A binder for this site on a CdiI immunity protein domain-containing protein faces a mixed chemical problem. Exposed aromatic rings lie among acidic and basic side chains, and covering the rings risks stranding charges away from water.

Target sequence: MSIYSNIDKYIDYFSNTNREFCIIVSGYPEYEDELYNFIDEVYKSDLLKKDYRPYLESLEDSEELFNIIGTEEIIEYIDMADFETVKALLTYYVRWHRFDDEAWEWVAETGIFFKLLNRIKEIVG

The starting design is an 89-residue minibinder: NPEEKLEYLKRKAERFLRILERLKDRDPKIYRYYKLIEKAKEILDGVSASDEDIEEIFFWVRPPLRSSSMVIYIFIDDNPEFADIIDEV

Modelled complex:
């Protein structure tokens, strides 16, 4: 099953931003199975954009916008973003976890995963 | 659960502080975040998981940690010759 065929399931999952997406167990964040499944399907999909950083840097004022998660500005930006921008943003936020294992919690609790998935669904139908 | 969360945040703050210290002379933005994490670490080191206001303390230290996390992530991604710092710390 592709991420596109499961997109409504993940939109529903991320719609509750008050969910505890992870807890600290034995000194490390442990995420819920649904979040791990989402990430795994993203990595198996065509949604990851190679060279996403140069692409995002080419957008006007984008660096400051994307670094301040949880603001109305990034949410409004995603609402109007084209498919390449959405892929670049998804890649940017998903790969943050390689450095900081709490990163997915922050992205999910601020509504960014929810907004990115809704935008993908709008674009691809 | 507060005990594990406090230890996790302390460990994260210490890790970020060591990384930022190694990078602070490369970028004035890095230096600002070094100072922010230094203060966050000081706060975390001065509290007990049983403190009545521990959840408020977590609330105040999470934004500096989040911002520093993103700044480090961006810097290392743009300057992969420094990526070994992440593994050393």
């Amino acid at each position: 099953m592709s991420i596109y065929s499961n997109i409504d399931k993940y939109i529903d999952y991320f719609s509750n931003t008050n969910r505890e997406f992870c807890i600290i167990v034995s000194g490390y964040p442990e995420y819920e199975d649904e979040l791990y499944n989402f990430i795994d399907e993203v990595y198996k999909s065509d949604l990851l954009k190679k060279d996403y950083r140069p692409y995002l840097e080419s957008l006007e004022d984008s660096e400051e916008l994307f670094n301040i998660i949880g603001t109305e500005e990034i949410i409004e930006y995603i609402d109007m973003a084209d498919f390449e921008t959405v892929k670049a943003l998804l890649t940017y936020y998903v790969r943050w976890h390689r450095f900081d294992d709490e990163a997915w919690e922050w992205v999910a609790e601020t509504g960014i995963f929810f907004k990115l998935l809704n935008r993908i669904k709008e674009i691809v139908g | 659960n507060p005990e594990e969360k406090l230890e996790y945040l302390k460990r994260k703050a210490e890790r970020f502080l060591r990384i930022l210290e190694r990078l602070k002379d490369r970028d004035p933005k890095i230096y600002r975040y070094y100072k922010l994490i230094e203060k966050a670490k000081e706060i975390l080191d001065g509290v007990s998981a049983s403190d009545e206001d521990i959840e408020e303390i977590f609330f105040w230290v999470r934004p500096p940690l989040r911002s520093s996390s993103m700044v480090i992530y961006i810097f290392i991604d743009d300057n992969p010759e420094f990526a070994d710092i992440i593994d050393e710390v």

All structures and binding effects described here are computed, not measured.

## Positions 77 and 83

Q: Binder Asp77 hydrogen-bonds to target Tyr52 and forms a salt bridge with Arg53, while binder Ala83 has no steady partner. What does Asp77→Glu/Ala83→Asp do?

A: It is predicted to strengthen binding greatly, and both substitutions are kept. Glu77 retains the hydrogen bond but loses the salt bridge, while Asp83 pairs with target Arg98. That new charge pair may help, though neither change is tested alone.

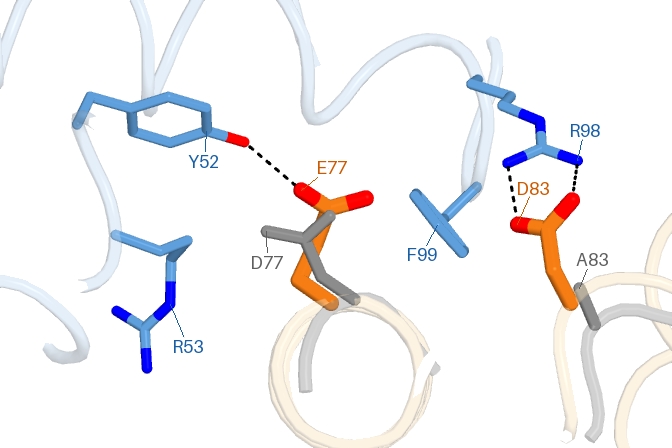
Asp77→Glu/Ala83→Asp near target Tyr52, Arg53 and Arg98, with old side chains gray, new ones orange and target residues blue. Each close-up shows one of several predicted models, with close polar atoms joined by dashes; the text goes by what most predictions agree on, which may be fewer bonds.

## Positions 12 and 70

Q: Binder Lys12 pairs with target Asp100 and Glu102, and binder Met70 rests against target Asn67, Tyr92 and Trp96. How does Lys12→Glu/Met70→Ile fare?

A: It scores far below the best design so far, and no reliable pose emerges. A glutamate facing acidic residues would probably be repelled.

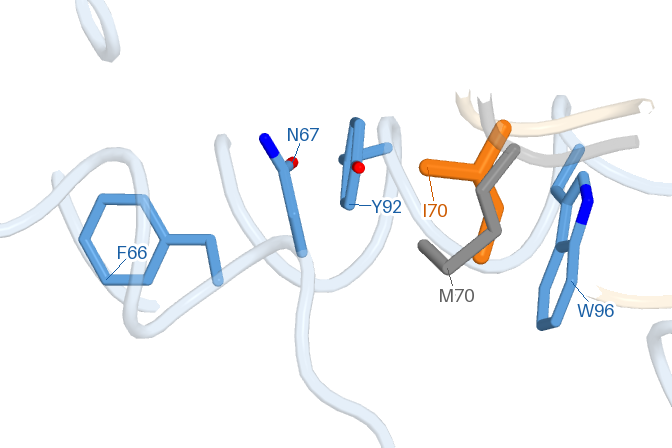
Met70→Ile, overlaid on the earlier pose, near target Asn67, Tyr92 and Trp96.

## Positions 18 and 70

Q: Binder Arg18 makes no lasting contact, and Met70 still lies on target Tyr92 and Trp96. What about Arg18→Lys/Met70→Arg?

A: This variant is expected to enhance affinity and becomes the best design so far. Arg70 lies against those rings and target Gly70, and binder Glu77 gains a salt bridge with target Arg95. Arginine's flat, charged tip suits aromatic surfaces and Lys18 stays out of contact, so Arg70 is the likelier contributor.

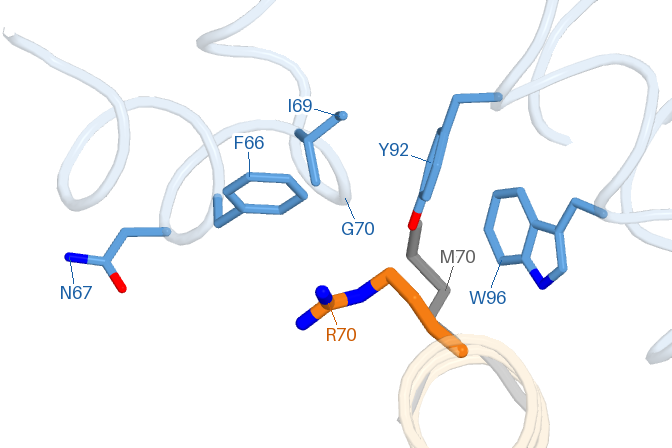
Met70→Arg beside target Gly70, Tyr92 and Trp96.

## Positions 76 and 77

Q: Binder Ile76 touches target Phe99, and binder Glu77 engages target Tyr52 and Arg95. What follows from Ile76→Phe/Glu77→Tyr?

A: The model finds binding much less likely and cannot place the binder with confidence. A charge pair is forfeited, and the added rings may crowd the interface.

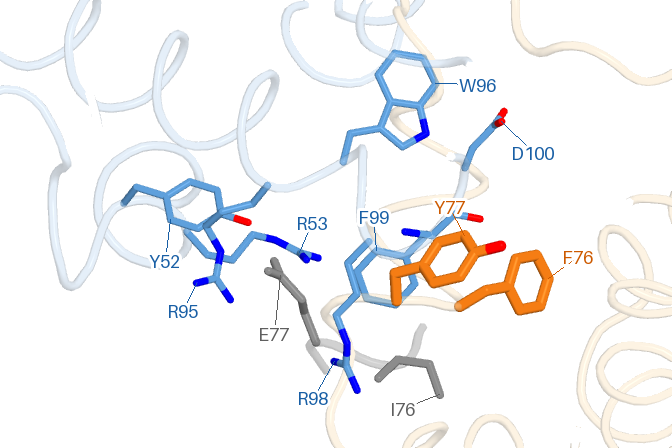
Ile76→Phe/Glu77→Tyr, overlaid on the earlier pose, near target Tyr52, Arg95 and Phe99.

## Positions 11 and 72

Q: Binder Arg11 hydrogen-bonds to the backbone of target Gly27, and binder Ile72 grazes target Phe99. How does Arg11→Lys/Ile72→Met compare?

A: It is predicted to destabilize the complex substantially. Lys11 only brushes Gly27, Met72 still grazes Phe99, and binder Arg70 and Ile86 slip off target Tyr92 and Arg98, respectively. These modest shifts do not readily explain so large a drop.

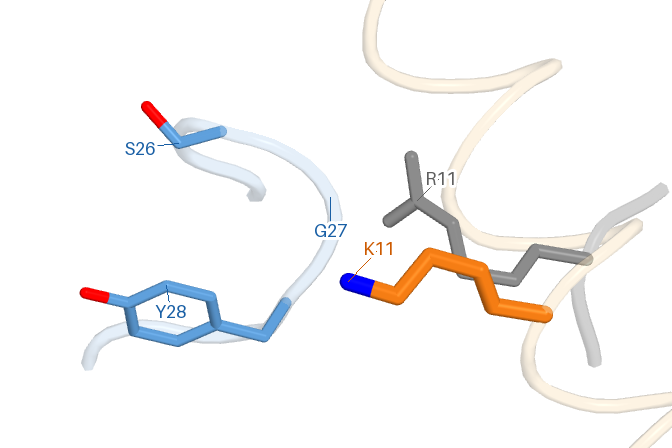
Arg11→Lys beside target Ser26, Gly27 and Tyr28.

## Positions 11 and 73

Q: Binder Tyr73 sits among target Tyr92, Arg95, Trp96 and Phe99, hydrogen-bonding to Tyr52 and the Tyr92 backbone. What happens with Arg11→Ala/Tyr73→Met, which also replaces the partner of target Gly27?

A: It scores about level with the best design so far, which stays in place. Both positions lose their hydrogen bonds, but Met73 keeps the packing. Those bonds appear dispensable if this space is suitably filled.

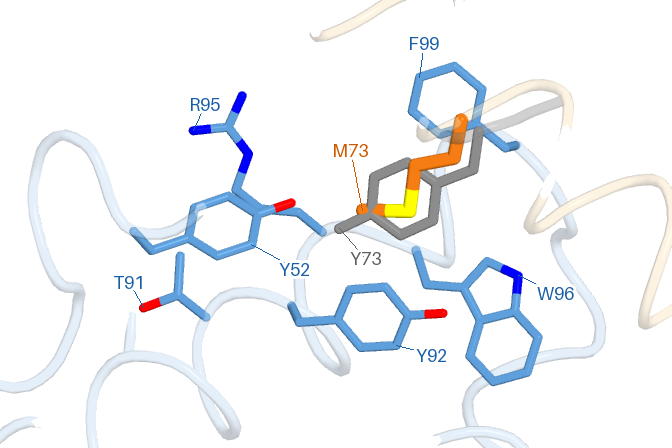
Tyr73→Met among target Tyr52, Tyr92, Arg95, Trp96 and Phe99.

## Positions 12 and 66

Q: Binder Lys12 bridges target Asp100 and Glu102, while binder Arg66 lies on target Trp96 and Trp106. What comes of Lys12→Tyr/Arg66→Ile?

A: Expected affinity falls sharply, and the pose is uncertain. Both substitutions remove positive charge from an acidic neighborhood, a plausible cause.

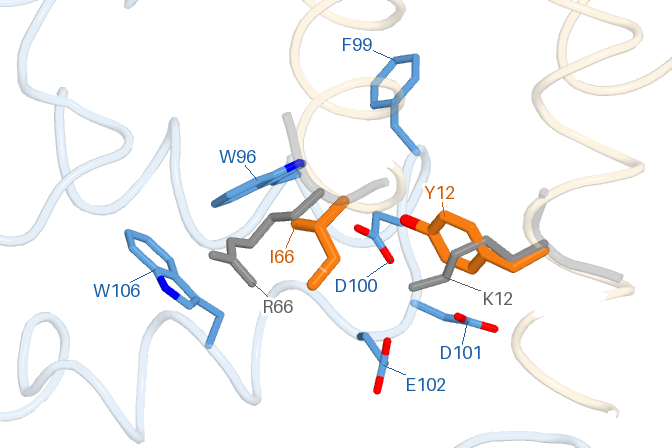
Lys12→Tyr/Arg66→Ile, overlaid on the earlier pose, near target Trp96, Asp100, Glu102 and Trp106.

## Positions 11 and 78

Q: Binder Asp78 pairs with target Arg53 but sits near the like-charged Glu57, and binder Arg11 reaches target Gly27. How does Arg11→Ser/Asp78→Trp do?

A: It is predicted to weaken binding severely, with no dependable pose. Since alanine is tolerated at 11, suspicion falls on trading the Asp78 salt bridge for a bulky ring.

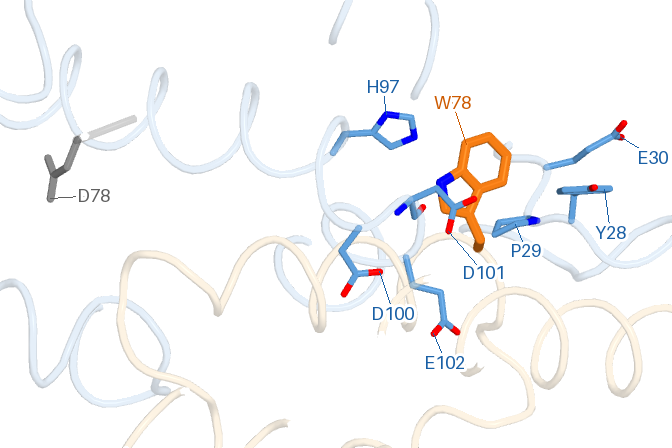
Asp78→Trp, overlaid on the earlier pose, with target Tyr28, Pro29, Asp100 and Glu102 among the residues drawn.

## Positions 8 and 62

Q: Binder Tyr8 covers target Ile24, Gly27, Pro29, Asp101 and Glu102 and hydrogen-bonds to Asp101. Binder Arg62 pairs with Glu102. What is the effect of Tyr8→Leu/Arg62→Tyr?

A: This variant is far less likely to bind, by the model, which settles on no clear arrangement. Losing either the broad ring contact or the charge pair could be responsible.

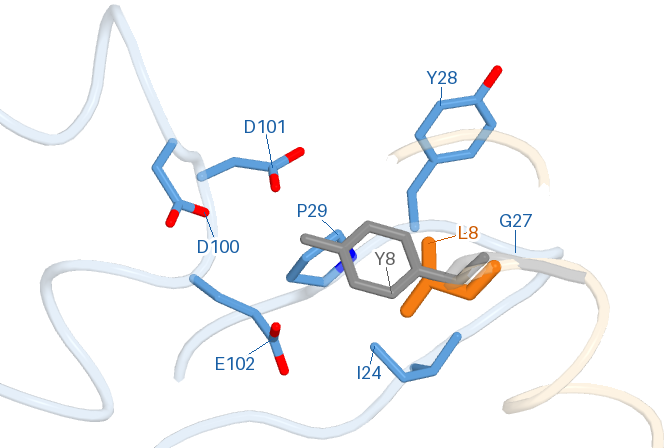
Tyr8→Leu, overlaid on the earlier pose, near target Ile24, Pro29 and Asp101.

## Positions 8 and 70

Q: Binder Tyr8 spans the loops around target Pro29 and Asp101, and binder Arg70 meets target Gly70, Tyr92 and Trp96. Where does Tyr8→Arg/Arg70→Lys land?

A: Far below the best design so far. Arg8 pairs with target Glu102 but leaves Pro29 and Asp101. Lys70 hydrogen-bonds to the target Phe66 backbone but leaves Tyr92. The new polar contacts apparently cannot replace the lost packing.

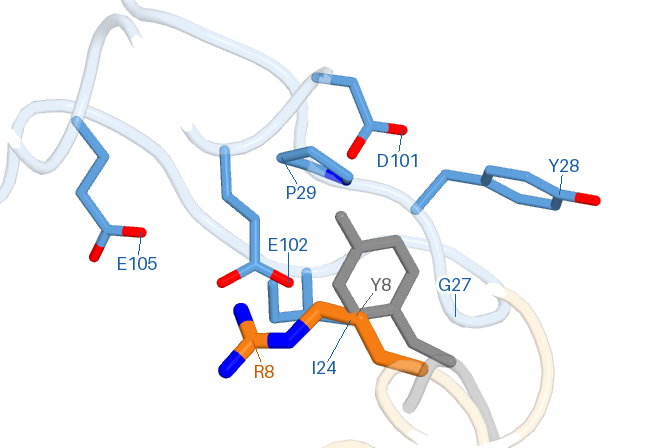
Tyr8→Arg near target Ile24, Pro29, Asp101 and Glu102.

## Positions 73 and 77

Q: Binder Tyr73 nestles among the target's rings, and binder Glu77 reaches target Tyr52 and Arg95. What does Tyr73→Pro/Glu77→Asp bring?

A: A large predicted destabilization of the complex, with no trustworthy pose. Proline probably disrupts the helix, whereas the starting design already accommodates Asp77.

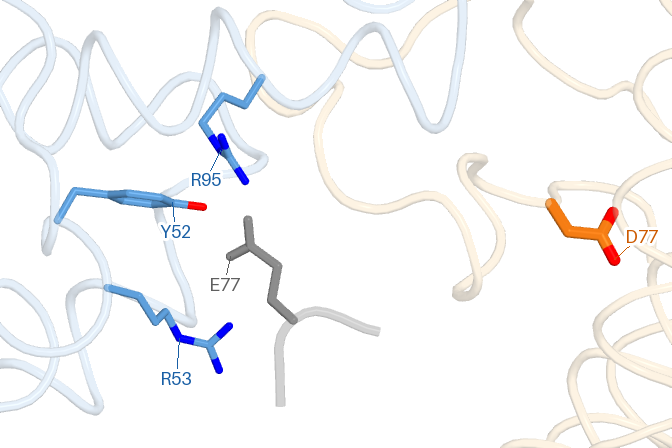
Glu77→Asp, overlaid on the earlier pose, near target Tyr52, Arg53 and Arg95.

## Positions 4 and 12

Q: Binder Glu4 hydrogen-bonds to the target Ser26 backbone, and binder Lys12 pairs with target Asp100 and Glu102. How about Glu4→Met/Lys12→Met?

A: It is expected to reduce affinity greatly, and the binder's placement is unresolved. Methionine approximates lysine's shape without its charge, which suggests that charge matters at 12, although that substitution is never made alone.

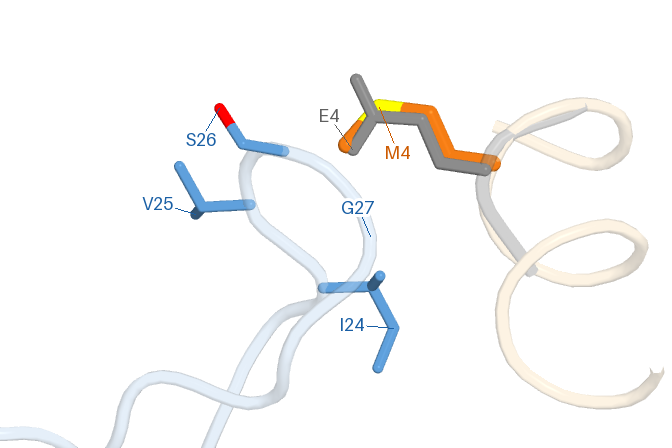
Glu4→Met, overlaid on the earlier pose, near target Ile24, Ser26 and Gly27.

## Positions 8 and 11

Q: Binder Tyr8 and Arg11 both touch the target loop around Gly27. What results from Tyr8→Ile/Arg11→Met?

A: Predicted binding is much weaker. The binder adopts a different pose, where neither new residue holds a steady contact. Given the tolerance for Ala11, losing Tyr8 is the likelier cause.

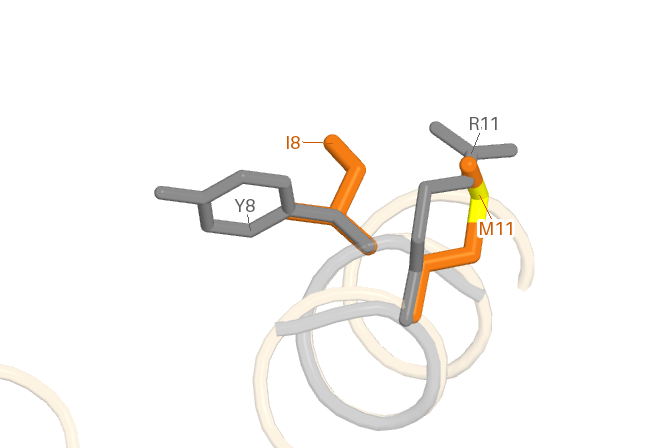
Tyr8→Ile/Arg11→Met, with the old binder overlaid on the new pose and no target residue near enough to draw.

## Positions 73 and 86

Q: Binder Tyr73 combines ring packing with hydrogen bonds to target Tyr52 and Tyr92, and binder Ile86 rests on target Arg98 and Phe99. How does Tyr73→Phe/Ile86→Leu perform?

A: It scores far below the best design so far. Leu86 keeps its neighbors, but Phe73 loses the hydrogen bonds and contact with target Arg95, and the salt bridge from binder Asp78 disappears. Met73 also lacks the hydroxyl, so altered packing is the more consistent explanation.

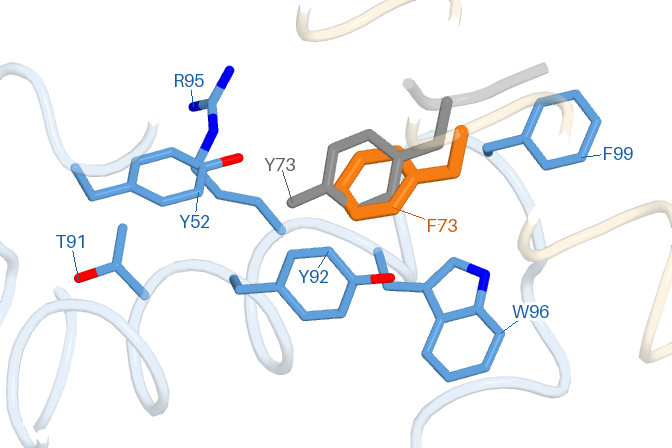
Tyr73→Phe among target Tyr52, Tyr92, Arg95, Trp96 and Phe99.

## Positions 4 and 78

Q: Binder Glu4 bonds to the target Ser26 backbone, and binder Asp78 pairs with target Arg53. What does the model make of Glu4→Ser/Asp78→Gln?

A: It rates binding much less likely. Ser4 bonds to the backbone of target Ser26 and Gly27, but Gln78 gives up the salt bridge and lies on target Phe66. Binder Arg66 and Arg70 also lose ring contacts. The acid at 78 may help hold that helix in place.

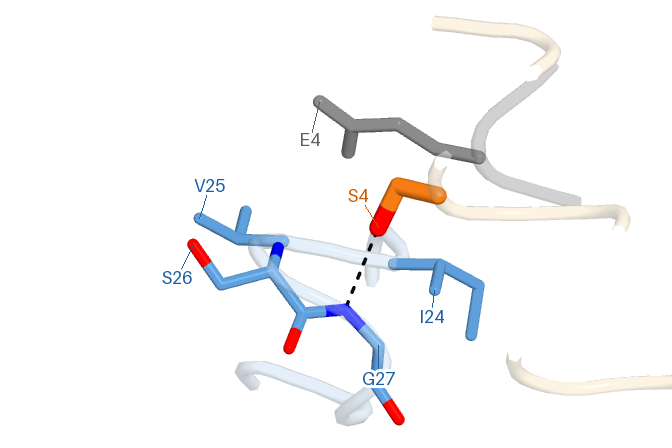
Glu4→Ser beside target Ser26 and Gly27.

## Positions 8 and 16

Q: Binder Tyr8 hydrogen-bonds to target Asp101, and binder Phe16 leans on target Asp100. What happens under Tyr8→Phe/Phe16→Tyr?

A: The swap is predicted to destabilize the complex markedly. The pose shifts, and neither ring keeps a steady contact. Tyr8's hydroxyl may anchor this helix, though the added hydroxyl at 16 could also interfere.

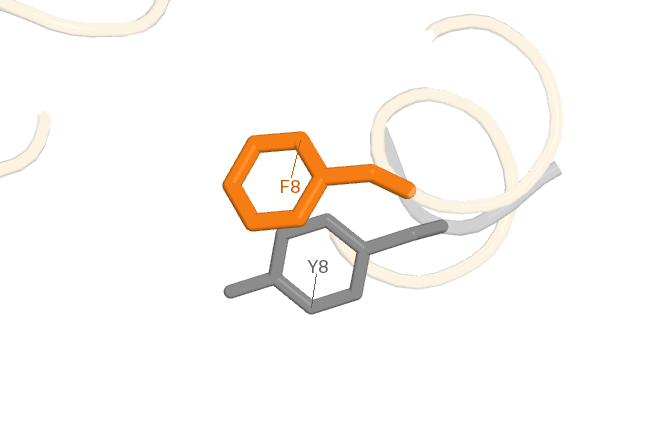
Tyr8→Phe, with the old binder overlaid on the new pose and no target residue within drawing range.

## Positions 4 and 74

Q: Binder Glu4 reaches the target Ser26 backbone, while binder Ile74 only skims target Arg53. How does Glu4→Leu/Ile74→Asp turn out?

A: It is predicted to strengthen binding, and both substitutions carry forward. Asp74 forms a salt bridge with target Arg53 and a hydrogen bond with Tyr92, and binder Glu77 and Asp78 now lie against Arg53 too. Leu4 hardly touches target Ile24, so the gain plausibly comes from the new acid.

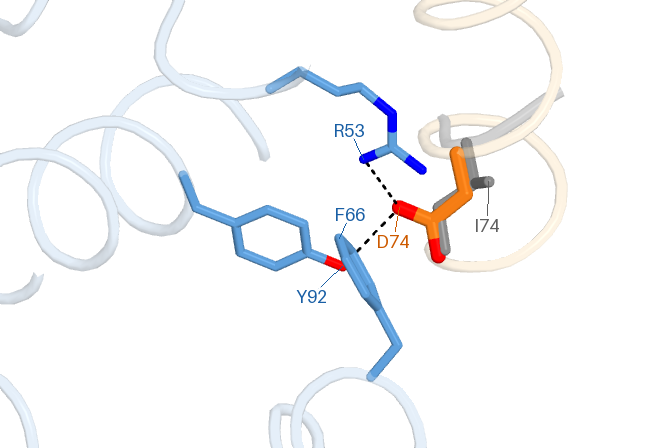
Ile74→Asp near target Arg53, Phe66 and Tyr92.

## Positions 66 and 69

Q: Binder Arg66 lies on target Trp96 and Trp106, and binder Ser69 hydrogen-bonds to target Trp96 and Asp100. What does Arg66→Asn/Ser69→Trp do?

A: It is expected to reduce affinity steeply, leaving no credible pose. Asparagine probably lacks arginine's reach, and tryptophan may not fit serine's space.

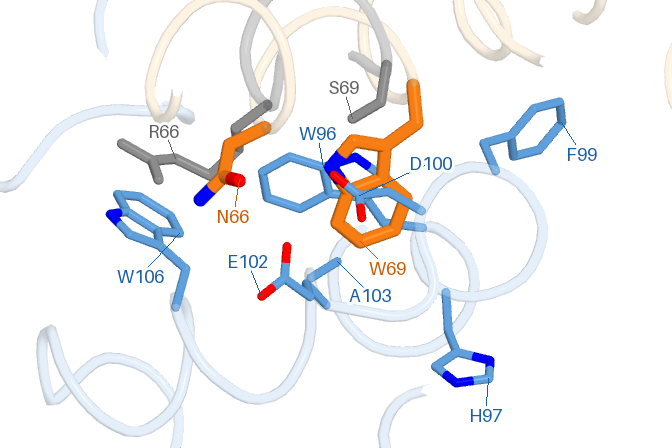
Arg66→Asn/Ser69→Trp, overlaid on the earlier pose, near target Trp96, Asp100 and Trp106.

## Positions 11 and 66

Q: Binder Arg11 meets target Gly27, and binder Arg66 covers target Trp96 and Trp106. How does Arg11→Asp/Arg66→Tyr compare?

A: It scores far below the best design so far, with the pose in doubt. Tyrosine may be a poor stand-in for a cation on these rings, and Asp11 adds negative charge near an acidic loop.

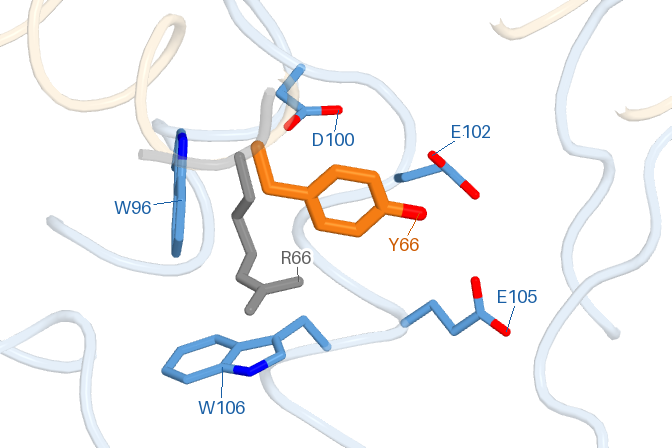
Arg66→Tyr, overlaid on the earlier pose, near target Trp96, Glu102 and Trp106.

## What this target wants

The best design overall carries Glu4→Leu/Arg18→Lys/Met70→Arg/Ile74→Asp/Asp77→Glu/Ala83→Asp. It scores far above the start, with a confidently predicted interface.

Final sequence: NPELKLEYLKRKAERFLKILERLKDRDPKIYRYYKLIEKAKEILDGVSASDEDIEEIFFWVRPPLRSSSRVIYDFIEDNPEFDDIIDEV

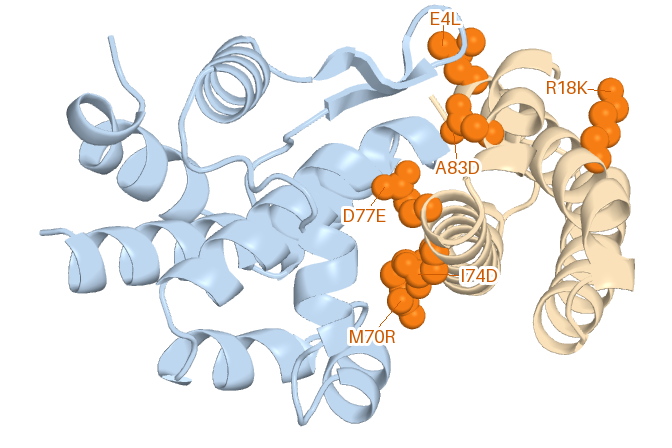
The final complex, with the target pale blue, the binder pale orange and side chains that differ from the start as orange spheres.

Because substitutions come in pairs, each position's role is an inference. The predictions favor matching charge patch by patch: binder acids at 74, 77, 78 and 83 facing target Arg53, Arg95 and Arg98, and binder Lys12 and Arg62 facing the acidic stretch from target Asp100 to Glu105.

Over target Tyr92, Trp96 and Trp106, they favor arginines at binder positions 66 and 70, with a small polar serine at 69. Tyrosine or methionine at 73 fills the space beside target Phe99, which binder Ile72, Ile76 and Ile86 also touch. Binder Tyr8 appears to anchor the loops around target Pro29 and Asp101, while the backbone hydrogen bonds from binder positions 4 and 11 look optional.

The predictions argue against replacing Tyr8, removing the charge at 12, 66 or 78, introducing bulky rings at 69, 76, 77 or 78, and putting proline in the helix at 73.